# Shaping a minibinder for a phage morphogenesis protein

The target is a phage virion morphogenesis family protein from Methanobrevibacter, or possibly one domain of it. Its binding site combines the edge of a β-strand with neighbouring helices.

Target sequence: MSASIETNAIALAAKFGTYPSLIKQGLSDGLDESADFGVRTMKTAHNPFSKSGKTLRSIKSITTDEFSRSIGPMTDSLVPLFLEKGTKPHIIMGNPYLSFDGKKGKVILGWKLKNGTKPGIVYHPGTTPRPFVEPARNTLKVMFPRIMATYVKNAIK

The starting minibinder, 63 residues long: MKKKKKKKYKLRIRAGPTLERIELLIKVVDADLAADDDDDEELKELRKRFYKENSDSVDFESN

Predicted structure:
């Protein structure tokens, strides 16, 4: 580090640029804390309706780039969407079989016949919404700026 | 008919490190460290912009 050249750069940078690496690290750490907060908030909102724990365990955060995070259920299943939005009454048709857990064990619907297969059909009455992503979004919109300011403040102390 | 890909049900958060946003952030943090200067109307507007920009960066992930 050349002292003479950097003396002028440090004077200018002290106003607006002395901390770019410290600020970048603070932003990254603040994003990680904000993502962790989002995961905890989502899990808390979902927990009362969790049965098997599959959705609960799938709620995670990932880093999508240096300054972006993705938060939510990390699964190919549509169950989290159906939990969040609910569903209207609809027909479920097997291809050709349906299986689900009943009172006394697994139930399989659908029939093999001599001249074809009859698919299983269930009339589902729909479900009430049980949101966990939207409450977390609303809470994060308030907390994210505060967490970011805290981490940057601490990084440039 | 508008066809829409099924959204994965996730949130995205972002903090872009543009020079303008870094300068805004430094000013807001410096005011907090100096025990707050509520008389400065420019600083009040910068705080409001910082809060709004970061709040608006929290949204549902598209696609």
């Amino acid at each position: 580090m050349s002292a003479s050249i950097e003396t002028n750069a440090i004077a200018l940078a002290a106003k607006f640029g002395t901390y770019p690496s410290l600020i970048k690290q603070g932003l990254s750490d603040g994003l990680d804390e904000s993502a962790d907060f989002g995961v905890r908030t989502m899990k808390t909102a979902h927990n009362p309706f969790s049965k098997s724990g599959k959705t609960l365990r799938s709620i995670k955060s990932i880093t999508t780039d240096e300054f972006s995070r993705s938060i939510g259920p990390m699964t190919d299943s549509l169950v989290p969407l159906f939990l969040e939005k609910g569903t209207k009454p609809h027909i479920i048709m097997g291809n050709p079989y349906l299986s689900f857990d009943g009172k006394k064990g697994k139930v399989i619907l659908g029939w093999k016949l001599k001249n074809g297969t009859k698919p299983g059909i269930v009339y589902h009455p729909g479900t009430t919404p049980r949101p966990f992503v939207e409450p977390a979004r609303n809470t994060l919109k308030v907390m994210f700026p505060r967490i970011m300011a805290t981490y940057v403040k601490n990084a440039i102390k | 008919m508008k066809k829409k890909k099924k959204k994965k049900y996730k949130l995205r958060i972002r903090a872009g490190p543009t020079l303008e946003r870094i300068e805004l952030l430094i000013k807001v943090v410096d005011a907090d460290l100096a025990a707050d200067d509520d008389d400065d109307e420019e600083l009040k507007e910068l705080r409001k912009r910082f809060y709004k920009e970061n709040s608006d960066s929290v949204d549902f992930e598209s696609n």

All structures and binding effects here are computed, not measured. Each trial alters the best design so far, called the baseline. Swapped residues always belong to the binder, and the residues they touch belong to the target.

## The first helix and the strands

Trial 1 is L25→V. In the binder's first helix, L25 rests against target V152. True or false: the variant is predicted to outperform the baseline?

Result: False, it does far worse, and leucine stays. No reliable bound arrangement emerges. Valine is shorter and less suited to helices, so lost reach or a less stable fold could be responsible.

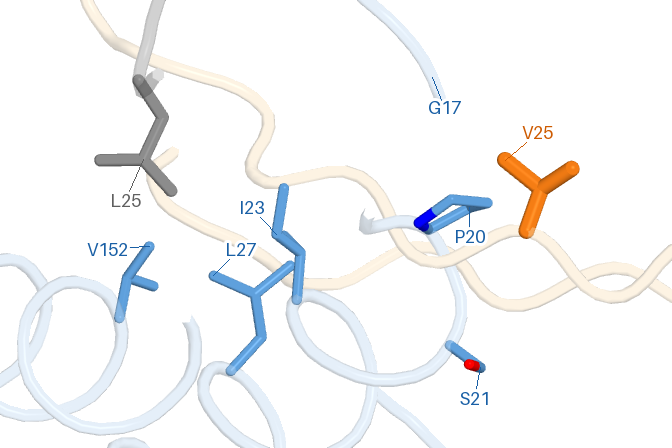
L25→V laid onto the earlier pose, with the old side chain gray, the new one orange, and target residues including I23, L27 and V152 blue. Each close-up shows one of several predicted models, with close polar atoms joined by dashes; only those that persist from model to model count as bonds in the text.

Trial 2 is L11→F. On the first strand, L11 pairs its backbone with target I71 and nestles among M42, V133, A136 and R137. Should we expect a gain in binding?

Result: No, predicted binding falls, and the swap is dropped. The variant cannot be placed with confidence. Both side chains are hydrophobic, which suggests that the rigid ring is the wrong size or shape for this pocket.

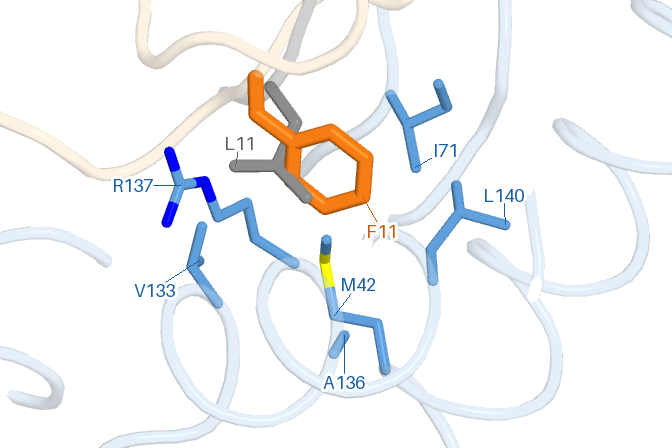
L11→F among target M42, I71, V133, A136 and R137.

Trial 3 is F60→Y. On the second strand, F60 lies against target V133, E134 and R137. Would adding a hydroxyl make the binder better?

Result: Probably, yes. The prediction improves, and Y60 joins the baseline. Its ring still meets V133 and R137, while binder Y9 moves from target E84 and K85 to P73. A polar tip may suit this partly charged surface.

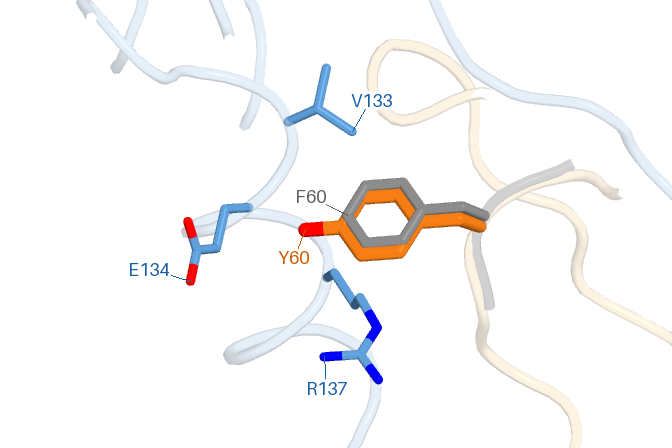
F60→Y beside target V133, E134 and R137.

## The first helix and the loop leading into it

Trial 4 is I22→A, trimming a first-helix side chain that touches target I23. Does predicted binding go down?

Result: No, it stays level, and the baseline keeps I22. Alanine only grazes V152. Binder L25 gains target P145, M148 and A149 as binder F50 and N54 lose contacts, so the changes may cancel.

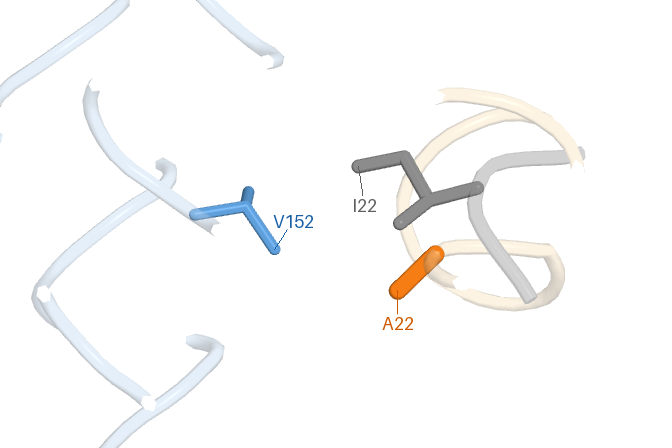
I22→A near target V152, with the old binder laid onto the new pose.

Trial 5 is V29→I. Further along that helix, V29 just brushes target I156. Is the swap likely to hurt the interaction?

Result: No, the predicted interaction is about the same, and V29 remains. Isoleucine reaches V152 and K153, while binder R14 leaves target S68. New local packing need not improve the whole interface.

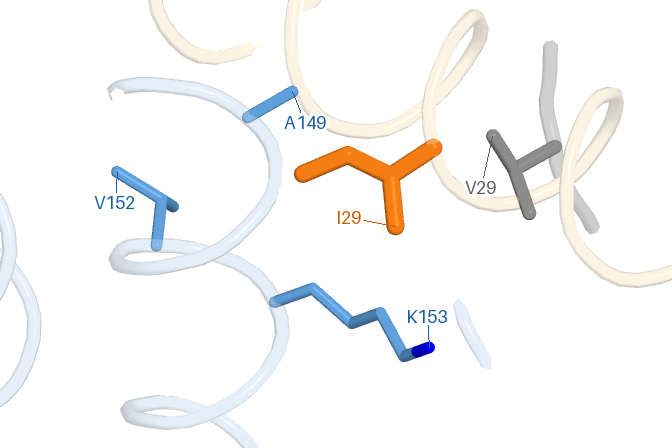
V29→I near target A149, V152 and K153, with the old binder laid onto the new pose.

Trial 6 is A15→E. In the loop after the first strand, A15 touches target L31 and F67 and shares a backbone hydrogen bond with F67. True or false: the variant should beat the baseline in predicted binding?

Result: False, it underperforms and is set aside. Glutamate keeps the backbone bond and reaches M148, but no longer packs against L31 or F67. A charge is probably unwelcome among these hydrophobic side chains.

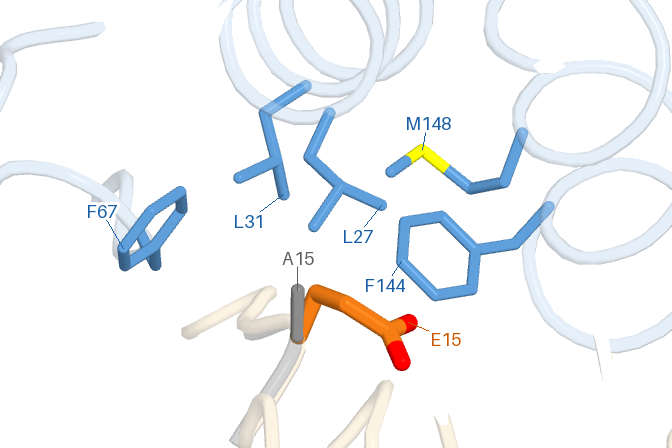
A15→E among target L27, L31, F67, F144 and M148.

Trial 7 is G16→P. The loop residue G16 has no lasting contact with the target. Should this count as a gain-of-binding variant?

Result: Yes, it gains predicted binding and becomes the baseline. Proline lightly touches F16, L27 and M148, and the binder shifts, bringing its L19 onto target Y19 and its L25 onto target P145 and M148 while some other contacts lapse. Proline restricts the backbone, so it may hold the loop in a useful shape.

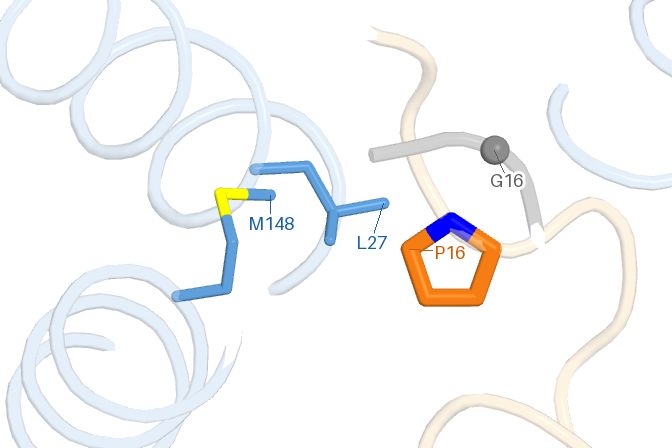
G16→P near target L27 and M148, with the old binder laid onto the new pose.

## Across the strands, loops and first helix

Trial 8 is I13→W/T18→N/S57→M. Strand residue I13 pairs with the backbone of target R69 and sits among L31, S34, A35, I71 and F144. In the loops, T18 touches target K15 and makes a backbone hydrogen bond to Y19, while S57 meets target F144. Would this combination improve the binder?

Result: Probably not; it looks worse in the prediction and is discarded. W13 keeps the strand pairing but trades L31 for L140, N18 loses steady contact, and M57 adds P145. Crowding by tryptophan or the lost loop contacts could matter, but no swap can be singled out.

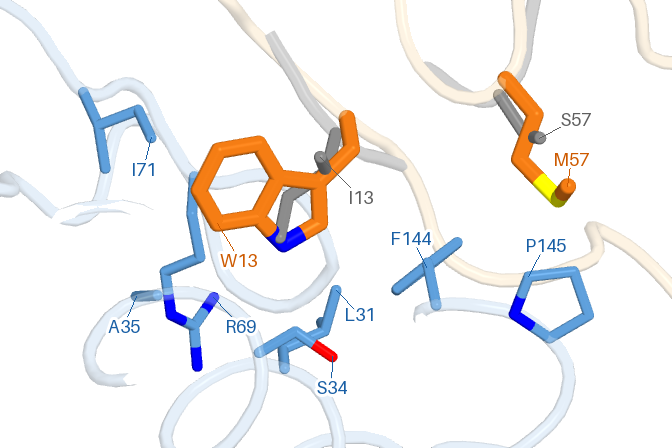
I13→W/S57→M with target L31, R69, I71, F144 and P145.

Trial 9 is L19→A. Early in the first helix, L19 leans on target Y19 and hydrogen-bonds to it through its backbone. Does modelled binding drop?

Result: No, it holds steady, and the baseline is unchanged. Alanine touches target F16 instead, suggesting that the leucine's contact is replaceable.

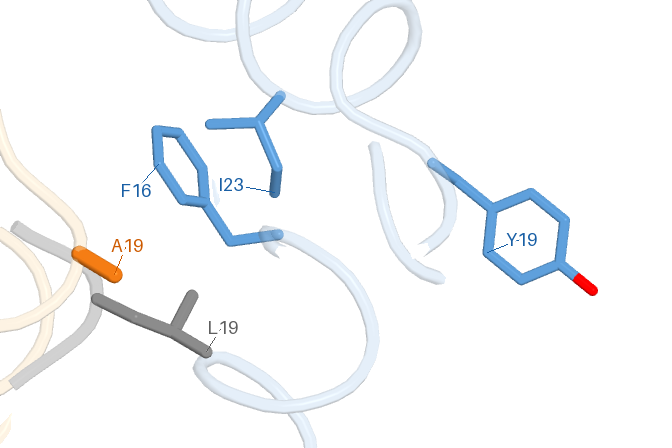
L19→A beside target F16, Y19 and I23.

Trial 10 is T18→I/V29→Q/V58→E. T18 contacts target K15 and Y19, and V29 now lies against target P145, R146 and A149. On the second strand, V58 meets target L140, K141 and F144. Are these swaps likely to hurt?

Result: Yes, predicted binding is far worse, and none is kept. There is no dependable pose to inspect. Putting polar or charged groups where two valines packed may be costly, though the loop swap could also contribute.

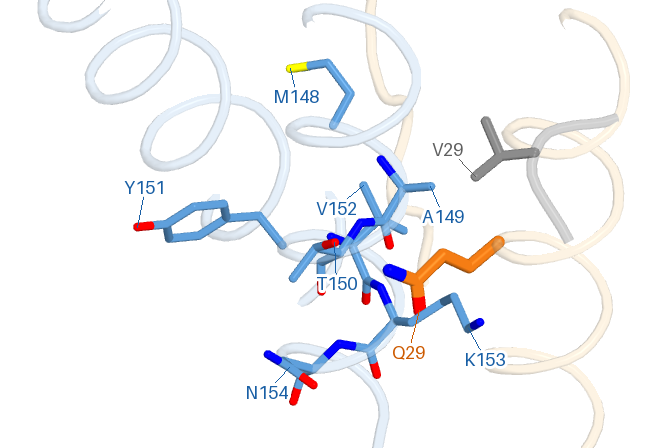
V29→Q laid onto the earlier pose, near target M148, A149, V152 and K153.

Trial 11 is K8→S/P17→T/D30→K. Loop residue K8 has no steady partner, and P17 skims target L12, K15, F16 and Y19. In the first helix, D30 forms a salt bridge with target K153. True or false: this variant is expected to bind better?

Result: True, it is predicted to bind better, and all three swaps carry forward. T17 rests on F67, while S8 and K30 have no stable contacts. The pose shifts, setting binder K10 against target I71 and G72, and binder P16 against target L27. This repositioning may outweigh the lost salt bridge, but the credit belongs to the set.

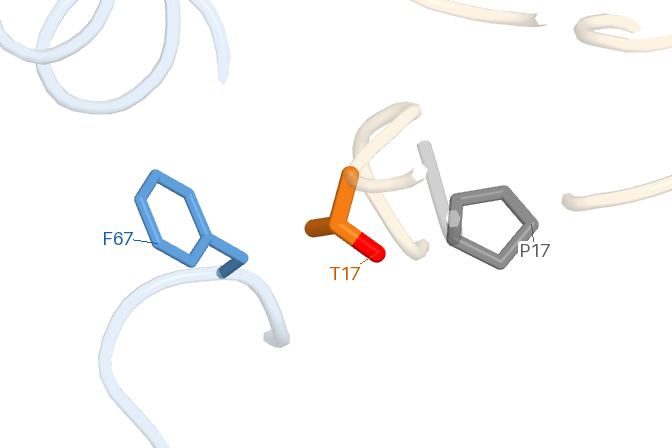
P17→T beside target F67, with the old binder laid onto the new pose.

## The second helix

Trial 12 is F50→Y. From the second helix, F50 presses against target P145 and A149. Should we expect this variant to gain binding?

Result: Yes, computed binding improves, and Y50 enters the baseline. Tyrosine stays against P145 and hydrogen-bonds to its backbone. The likely benefit is a hydroxyl that finds a partner while the ring continues to pack.

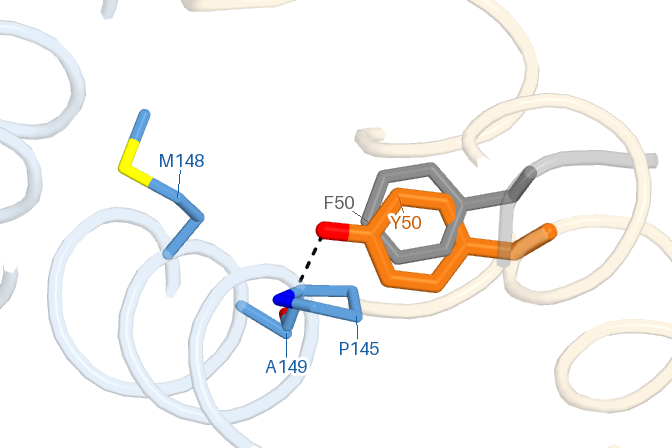
F50→Y beside target P145, M148 and A149.

Trial 13 is Y50→E, replacing the ring and hydroxyl that engage target P145 with an acidic side chain. Would that make the binder better?

Result: Probably not; the prediction is far worse, so tyrosine stays. Glutamate makes no persistent contact, and binder Y51 loses target R146. A carboxylate can neither donate a hydrogen bond to a backbone carbonyl nor supply an aromatic face, which plausibly explains the fall.

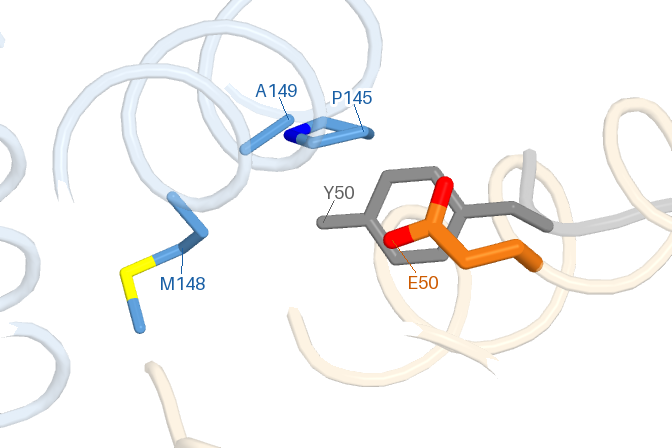
Y50→E beside target P145, M148 and A149.

## Along the first strand and first helix

Trial 14 is K7→P/I22→T/K30→E. Loop residue K7 sits near the like charge of target K85. In the current pose, I22 touches target L12, while K30 lies on target F16 and hydrogen-bonds to its backbone. Does predicted binding go down?

Result: Yes, it goes down, and the baseline stands. P7 meets L81, T22 makes only glancing contacts, and E30 forms a salt bridge with K153. Binder T17 loses target I5 and N8. Loosening the hold on that target helix may outweigh the better charge pairing, although the swaps' effects cannot be separated.

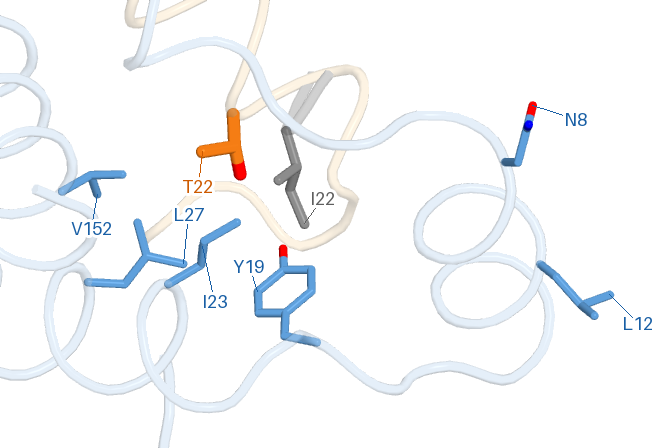
I22→T with target L12, I23, L27 and V152.

Trial 15 is K10→R. On the first strand, K10 lies along target G72 and M74. Is arginine likely to harm the interaction?

Result: No, the modelled interaction stays about the same, and K10 is retained. Arginine keeps M74 and hydrogen-bonds to the backbone of P73. That bond may merely offset the lost packing against G72.

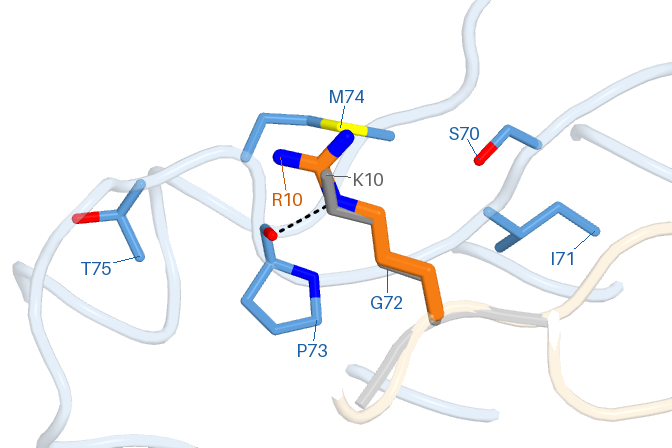
K10→R along target G72, P73 and M74.

Trial 16 is I13→E. I13 still pairs with target R69, surrounded by L31, S34, A35, I71 and F144. True or false: glutamate is predicted to outperform it?

Result: False, it fares far worse and is rejected. No convincing complex is predicted. Burying a charge in this largely hydrophobic pocket probably costs too much, even with R69 nearby.

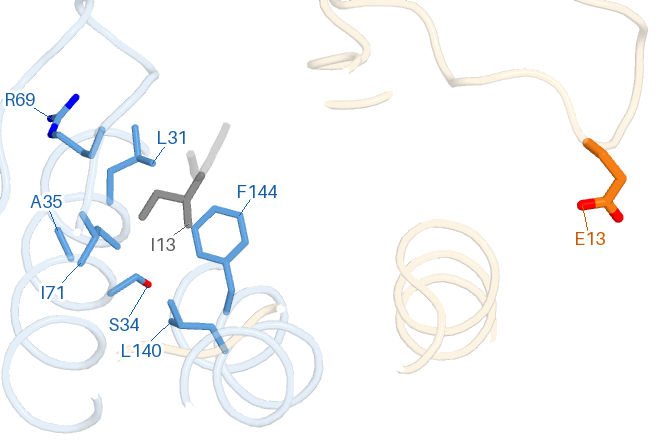
I13→E laid onto the earlier pose, among target L31, A35, R69, I71 and F144.

Trial 17 is L19→K. L19 now rests against target N8 and L12. Should this be considered a gain-of-binding variant?

Result: No, the predicted effect is neutral, and L19 stays. Lysine finds no steady partner, binder E23 loses its salt bridge to target K15, and binder I26 and K27 leave target F16. These losses do not explain the tie, but the alanine variant also suggests a tolerant position.

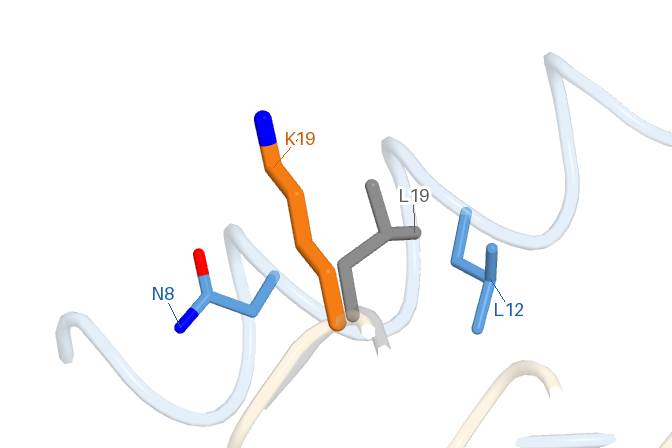
L19→K near target N8 and L12.

## The whole interface

The best design comes from trial 12. It carries K8→S/G16→P/P17→T/D30→K/F50→Y/F60→Y, has a confidently modelled interface, and is predicted to bind far better than the start.

Final sequence: MKKKKKKSYKLRIRAPTTLERIELLIKVVKADLAADDDDDEELKELRKRYYKENSDSVDYESN

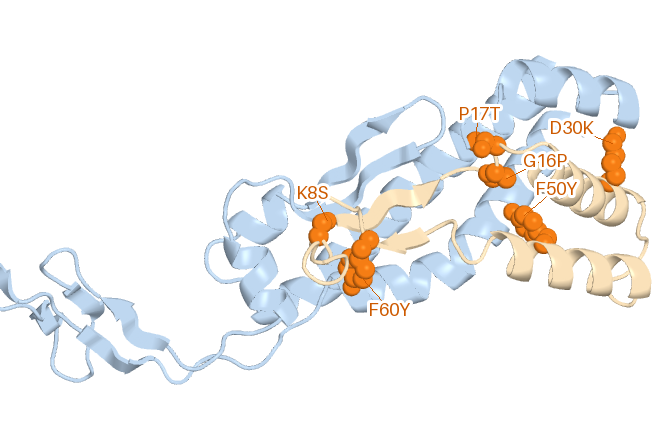
The final complex, with the target pale blue, the binder pale orange, and side chains that differ from the start shown as orange spheres.

The predictions favor a binder whose backbone pairs with target F67, R69 and I71, presenting aliphatic L11 and I13 and a small A15 to the adjoining hydrophobic surface. They also favor proline over glycine at binder position 16 and leucine over valine at 25. Tyrosine is preferred at 50, where it reaches the backbone of target P145, and at 60, where it hydrogen-bonds to target E134 in the final model. Binder V58 appears worth keeping hydrophobic, although it was changed only alongside other residues.

Binder positions 10, 19, 22 and 29 tolerate the single swaps tried, without gain. The changes to avoid, according to the predictions, are a phenylalanine ring at 11, valine at 25, and a negative charge at 13, 15 or 50.